A binder for this LprI family lysozyme inhibitor from Pseudomonadota faced a mixed, largely helical surface, where charged side chains lay beside aliphatic and aromatic ones. The chemical problem was to cover the nonpolar groups while leaving each charge with either water or a suitable partner.

Target sequence: RATQPVDRAICTTPDLRRLDQSIATAYRRLLADLDRNGAAALRDDQRVFINARNRTAADRTGAELITELRGWLQQRAKT

Starting minibinder, 87 residues: SLQERAIREIARELGTDDLEEARRFYNRHIRGALFASRIEEAGGSPQVPEEYASSAGPLAEFYSLPESIRRIFYRFFRDLRRKARSQ

In silico complex, binder last:
């Protein structure tokens, strides 16, 4: 339940959807270029990001939710 | 590969011809380096997940390394990200 509003907001908001897709694509490509130890570090890093994203948006709806998600996704896509 | 390049650069910076020593060094620091590289790309004041506090040990250990070695890891992750974007 805590993640469904976040997933729906991303899926239905074009700029968030594009950011989310670019993050996922970069993640898969980075995994392919890292050995076991680097990949494990990246997997933990990705899990931390997703959990933080979901937690900080949990009490928000509507425009506030979209604004918060945009901030998280923009920074993640950049870094 | 970019990883093997980074390992060779580390070996040179450590003053060793033993690439396995350099690889062990790389493996020891890769987790802290990943976290630090995200902070560097964000400009030093990122929106940092609270969970990274649990990673303070690896991050602190990485920051204790000489700047020249930290730069090798920063370049490595930047080049990985650029490669991932260009595909």
């Amino acid at each position: 339940r805590a993640t469904q509003p976040v997933d729906r907001a991303i899926c239905t908001t074009p700029d968030l959807r594009r950011l989310d897709q670019s993050i996922a694509t970069a993640y898969r490509r980075l995994l392919a270029d890292l050995d076991r130890n680097g990949a494990a570090a990246l997997r933990d890093d990705q899990r931390v990001f997703i959990n933080a994203r979901n937690r900080t948006a949990a009490d928000r709806t509507g425009a506030e939710l979209i604004t918060e998600l945009r901030g998280w996704l923009q920074q993640r896509a950049k870094t | 590969s970019l990883q093997e390049r980074a390992i060779r650069e580390i070996a040179r910076e450590l003053g060793t011809d033993d690439l396995e020593e350099a690889r062990r060094f790389y493996n020891r620091h890769i987790r802290g380096a990943l976290f630090a590289s995200r902070i560097e790309e964000a400009g030093g004041s990122p929106q940092v997940p609270e969970e990274y506090a649990s990673s303070a040990g690896p991050l602190a250990e990485f920051y204790s390394l000489p700047e020249s070695i930290r730069r090798i890891f920063y370049r490595f992750f930047r080049d990985l990200r650029r490669k991932a974007r260009s595909q």

Nothing here was measured: the structures and all effects on binding were computed, and are at best plausible estimates.

In the starting model, binder helix 2 ran along the target from N37 to D45 and reached T79. Helix 3 lay against target V48, A52 and W72, and helix 5 against target R29, D33 and L34. All substitutions were in the binder, and the starting design was the current lead at the outset.

R38L with E51K gave a large predicted loss. Binder R38, in helix 2, had formed a salt bridge with target D45 and a hydrogen bond to the backbone of target T79, while E51, in helix 3, had paired with target R55. The mutant could not be placed reliably, and removing either charge pair might have been responsible.

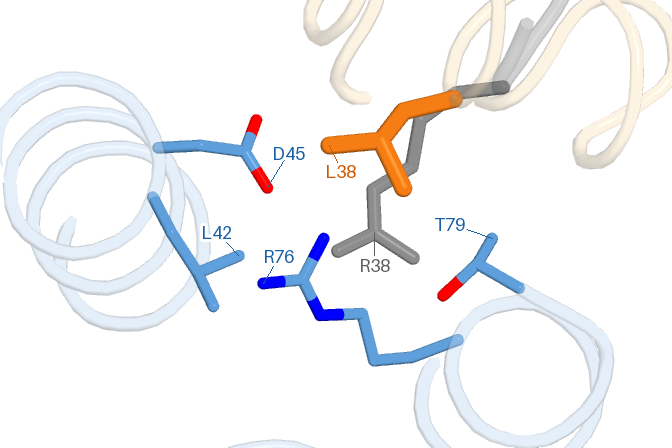
R38L beside target L42, D45, R76 and T79, with the old side chain gray, the new one orange and target residues blue. Each close-up shows one of several predicted models, with close polar atoms joined by dashes; only those that persist from model to model count as bonds in the text.

P49Q with A84L scored below the current lead. In helix 3, glutamine gave up the proline's packing against target V48, A52 and W72. In helix 5, leucine reached target L30 and still touched R29, but the backbone hydrogen bond to R29 was gone. The two effects could not be separated.

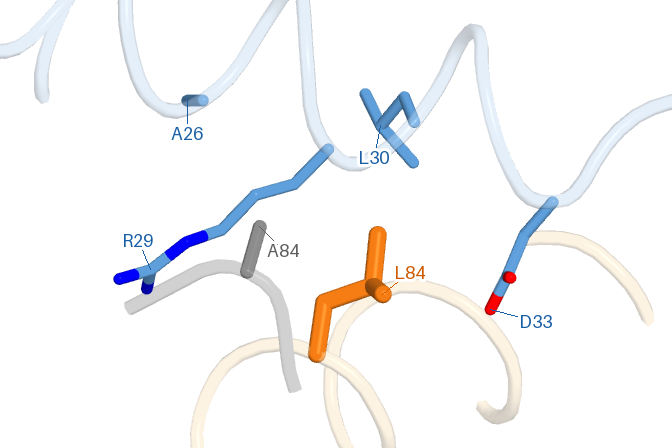
A84L with target A26, R29, L30 and D33.

R38F with A60E ranked far lower, and no dependable binding arrangement emerged. Binder A60, in helix 4, had made no lasting target contact, so suspicion fell on position 38, where phenylalanine offered bulk without arginine's charge or hydrogen bond donors.

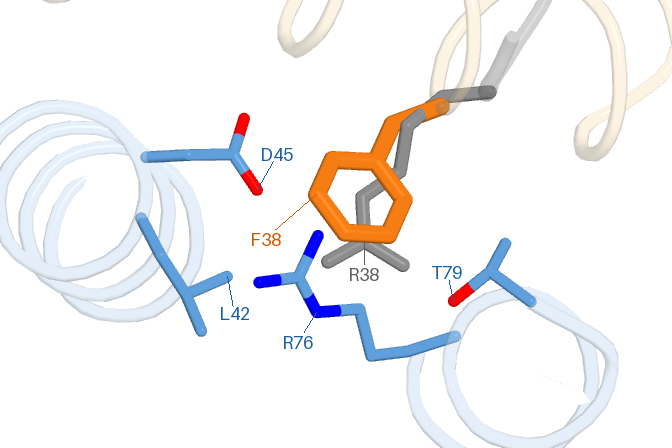
R38F near target L42, D45, R76 and T79.

L34E with R38E came out far behind in the prediction, again without a trustworthy placement. Binder L34, in helix 2, had rested on target A41, L42 and D45. Both substitutions put carboxylates at positions facing that aspartate, which probably traded packing and attraction for repulsion.

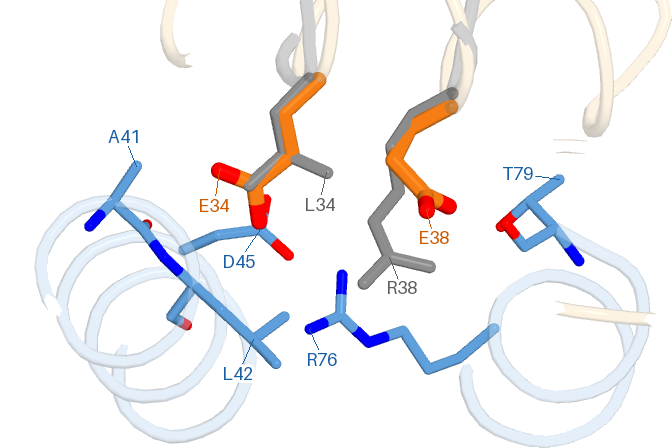
L34E and R38E laid onto the earlier design's pose, with target A41, L42, D45, R76 and T79.

P49I with L80V was predicted to bind much more weakly. Isoleucine did not keep the proline's contacts, and binder E51 lost its salt bridge to target R55. In helix 5, L80 had covered target D33 and L34, whereas the shorter valine touched target L30 instead. Either site could have carried the cost.

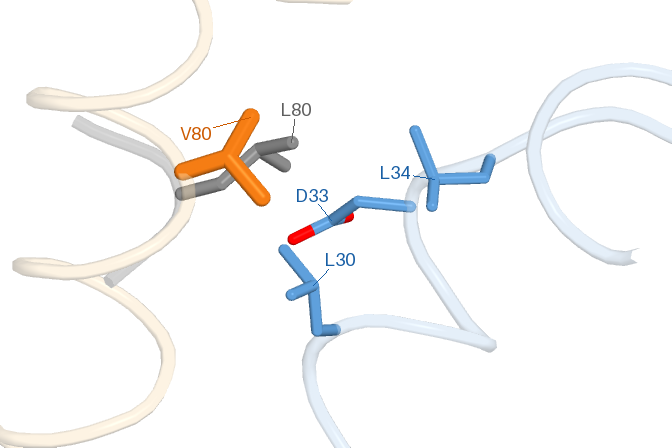
L80V with target L30, D33 and L34.

Q47Y with Y52R scored about level with the current lead and was not kept. In helix 3, the new tyrosine extended position 47's contact from target W72 to G71 and Q75. Arginine, however, lost Y52's hydrogen bond to target D45 and its packing on target V48. A gain and a loss may have cancelled.

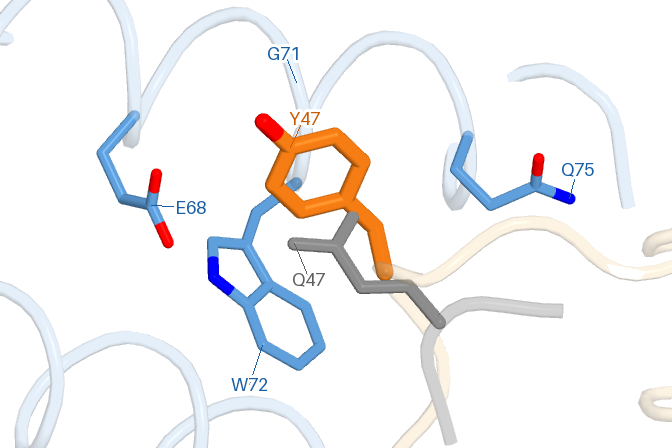
Q47Y beside target E68, G71, W72 and Q75.

A42Y with K83P ranked lower. Alanine in helix 2 had only grazed target T79, and tyrosine found target Q75. Proline removed K83's salt bridge to target D33, and the neighbouring binder A84 lost its hold on target R29. Lacking a backbone NH, proline may have distorted the end of helix 5.

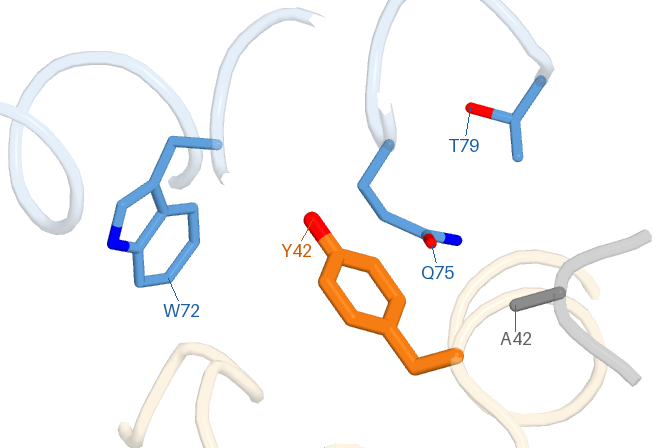
A42Y with target W72, Q75 and T79.

P49I with E50D left the prediction essentially unchanged, and the current lead stayed. Neither new residue held a target contact, although E50 had only brushed target R55 anyway. The proline's packing thus appeared dispensable, which pointed to L80V as the likelier cause of the earlier loss alongside P49I.

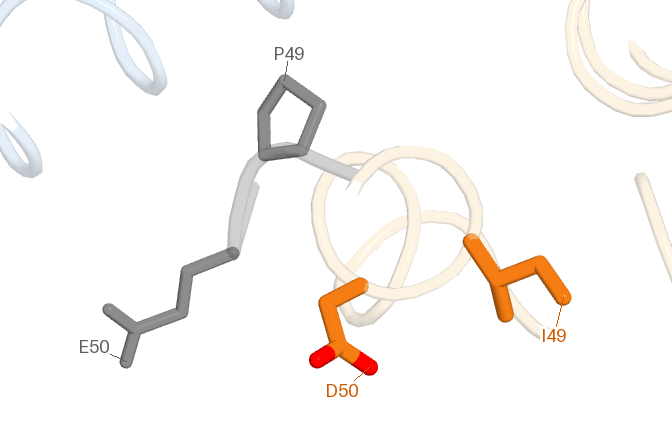
P49I and E50D, with the old binder laid onto the new pose and no target residue near enough to draw.

N27D with R38W scored far below the current lead. Binder N27, in helix 2, had hydrogen bonded to target N37, whereas aspartate sat near the like charge of target D35. Tryptophan still touched target T79 but lost the backbone hydrogen bond there and the salt bridge to target D45. Both changes plausibly hurt.

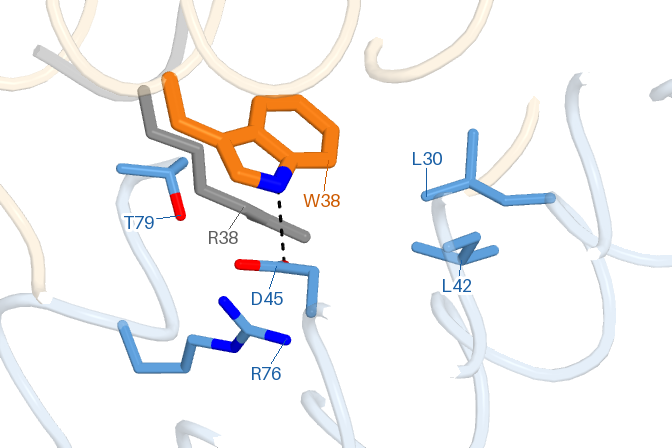
R38W among target L30, L42, D45, R76 and T79.

E51M with F76L produced a predicted gain, and this mutant became the current lead. Methionine gave up the salt bridge to target R55 but spread from target V48 across F49, A52 and W72, partly taking over from binder P49. In helix 5, L76 lost the phenylalanine's contact with target L34. A flexible nonpolar chain on a nonpolar patch seemed the likelier benefit, though neither substitution was tested alone.

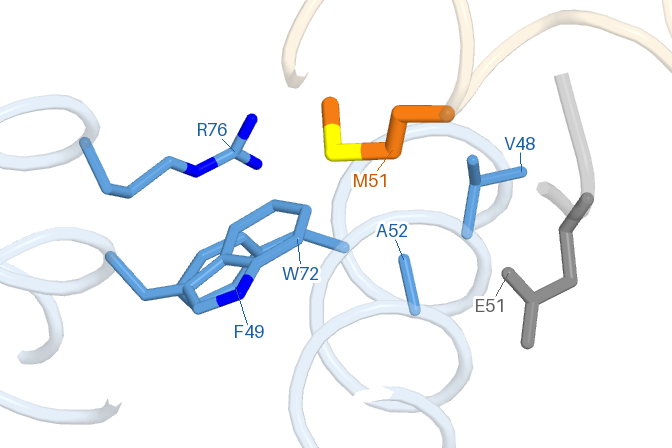
E51M with target V48, F49, A52, W72 and R76, the old binder laid onto the new pose.

I30M with Y52F fell far behind this new lead in the prediction. In helix 2, position 30 shifted its contact from target N37 to G38. Phenylalanine still lay against target V48 but had no hydroxyl for target D45, perhaps leaving that carboxylate short of a partner.

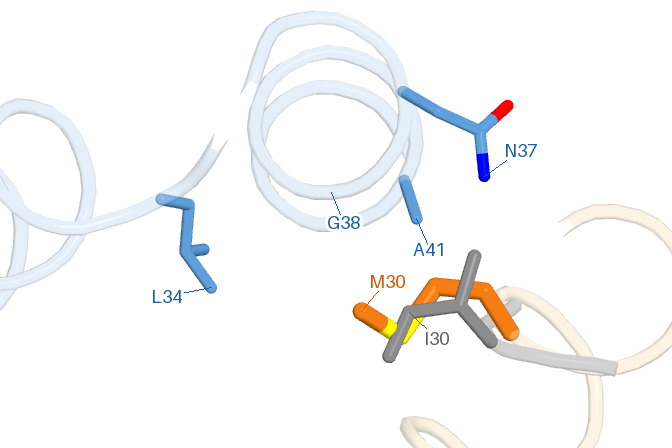
I30M near target L34, N37, G38 and A41.

F35L with Y52F was predicted to bind more weakly. Binder F35, in helix 2, had leaned on target D45, which leucine hardly reached. F52 this time kept neither the hydrogen bond to that aspartate nor steady packing on target V48, so both substitutions thinned the contacts around the same charge.

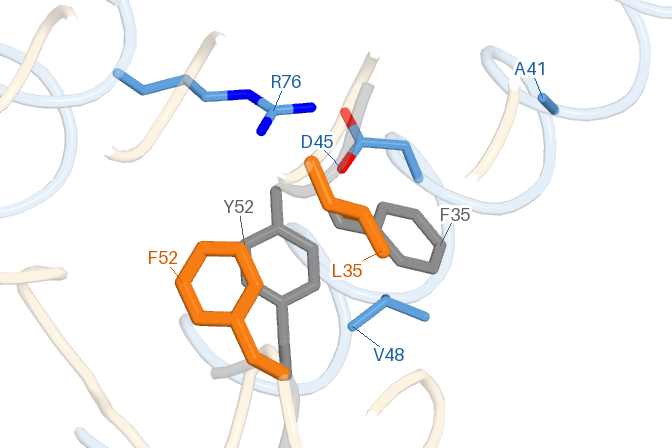
Y52F and F35L with target A41, D45, V48 and R76.

E41Q with Q47Y brought a predicted loss. Glutamine in helix 2 touched target T79 as glutamate had. Y47 lay on target G71 and W72 but lacked the hydrogen bond that Q47 made to target E68 in the current lead. That bond or the charge at position 41 may have mattered, but the contacts did not settle it.

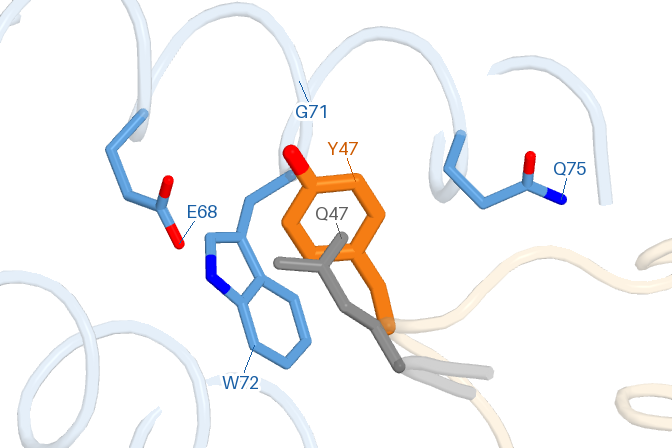
Q47Y with target E68, G71, W72 and Q75.

I30A with Y52Q ranked much lower. Alanine no longer reached target N37, and glutamine reproduced neither of the tyrosine's interactions with target D45 and V48. Binder M51 also slipped off target A52. Smaller side chains at both sites probably left the surface less well covered.

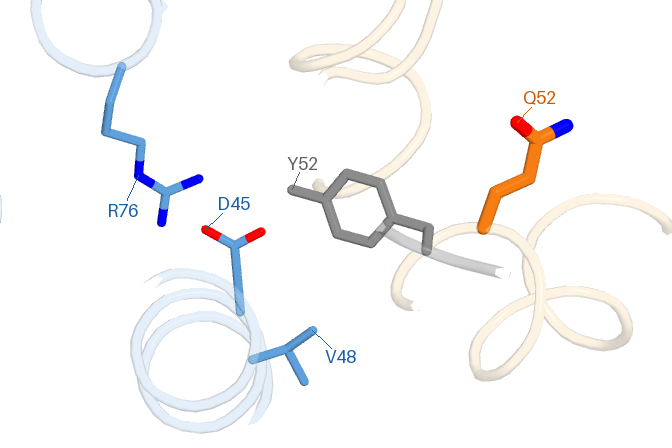
Y52Q beside target D45, V48 and R76.

I30E with L34H led to a large predicted loss, and the model found no convincing way to seat the binder. The original aliphatic pair had covered target N37, A41, L42 and D45. Polar replacements presumably suited this stretch poorly, since they are costly to strip of water.

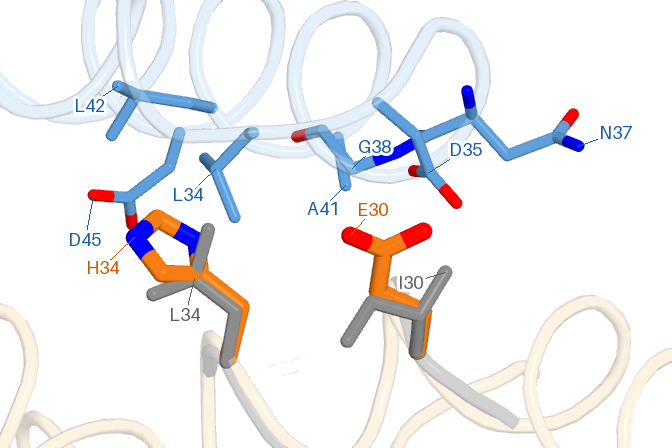
L34H and I30E laid onto the earlier design's pose, near target N37, G38, A41, L42 and D45.

F35L with L80I scored far below the current lead. L35 again scarcely met target D45, and binder R38 lost its packing there. L80 had only skimmed target L30, D33 and L34 in this lead, and isoleucine settled on L30, as valine had. Branching near the backbone may have fitted helix 5 poorly, although F35L confounded that reading.

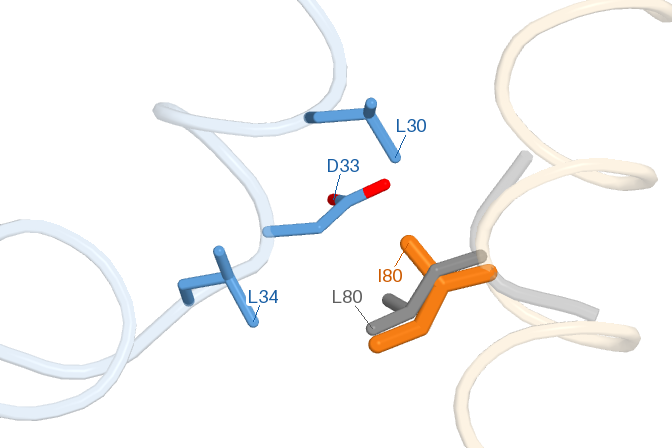
L80I with target L30, D33 and L34.

Q3D with L34I was predicted to bind more tightly and was carried forward as the current lead. Isoleucine kept the leucine's contacts with target A41, L42 and D45. In helix 1, D3 retained a hydrogen bond to the backbone of target D35, lost the contacts with target D33 and L34, and brought like charges together. Elsewhere, binder I30, L80 and A84 gained packing on target G38, D33 and R29, respectively. The substituted residues' own contacts did not explain the gain, which may have reflected a small shift in seating.

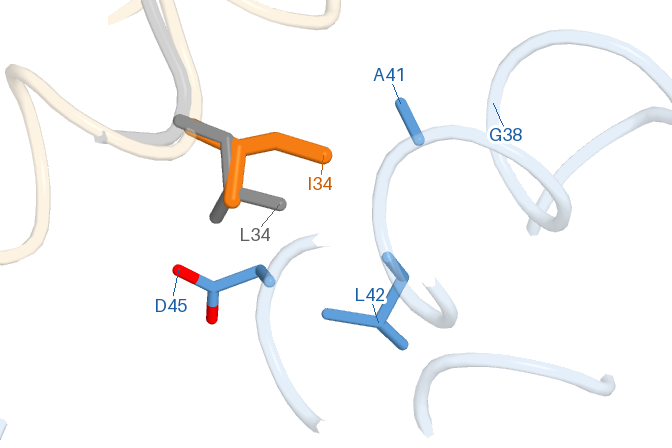
L34I against target G38, A41, L42 and D45.

E41R with R85K ranked about even with the current lead and was not adopted. R41 stayed against target T79 and added a hydrogen bond to the backbone of target K78, while position 85, in helix 5, had no stable contact before or after. Position 41 apparently tolerated either charge.

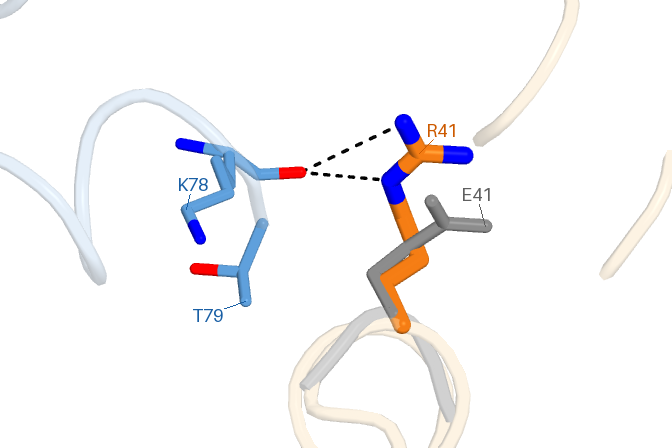
E41R beside target K78 and T79.

The best design overall carried Q3D, L34I, E51M and F76L. It ranked far higher than the start, and its interface was predicted with confidence.

Final sequence: SLDERAIREIARELGTDDLEEARRFYNRHIRGAIFASRIEEAGGSPQVPEMYASSAGPLAEFYSLPESIRRIFYRLFRDLRRKARSQ

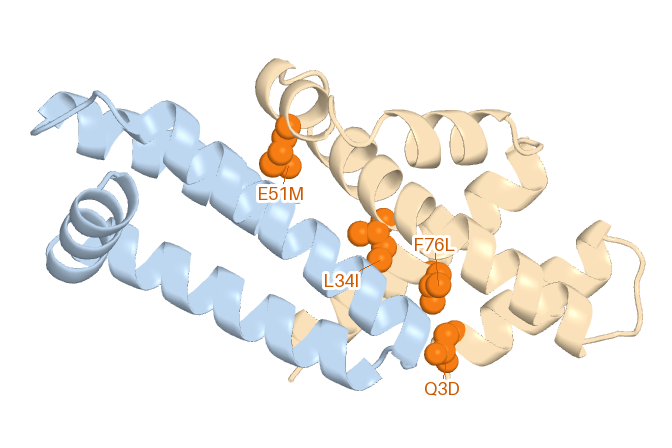
The final complex, with the target pale blue, the binder pale orange and the side chains that differ from the start as orange spheres.

Taken together, the predictions favored a binder organized around target D45, with R38 supplying a salt bridge, Y52 a hydrogen bond and F35 aromatic packing. Every mutant that replaced R38 suffered a large predicted loss. Those replacing F35 or Y52 also fell behind, except for Y52R paired with Q47Y. Around this polar centre, the predictions favored aliphatic side chains: isoleucine at binder position 30 by target G38, isoleucine or leucine at 34 on target A41 and L42, and leucine at 80 by target D33 and L34. Methionine at binder position 51 suited the patch of target V48, F49, A52 and W72. Binder N27, R31 and K83 supplied polar partners for target N37, D44 and D33, while binder positions 41, 49, 50 and 85 accepted some change.

Because substitutions always came in pairs, each preference remained an inference. With that limit, the predictions argued against nonpolar or acidic residues at binder position 38, polar ones at 34, the tested replacements of I30, valine or isoleucine at 80, and proline within helix 5. They also gave no reward to mutants that added a tyrosine contact at position 42 or 47 while giving up a salt bridge or hydrogen bond.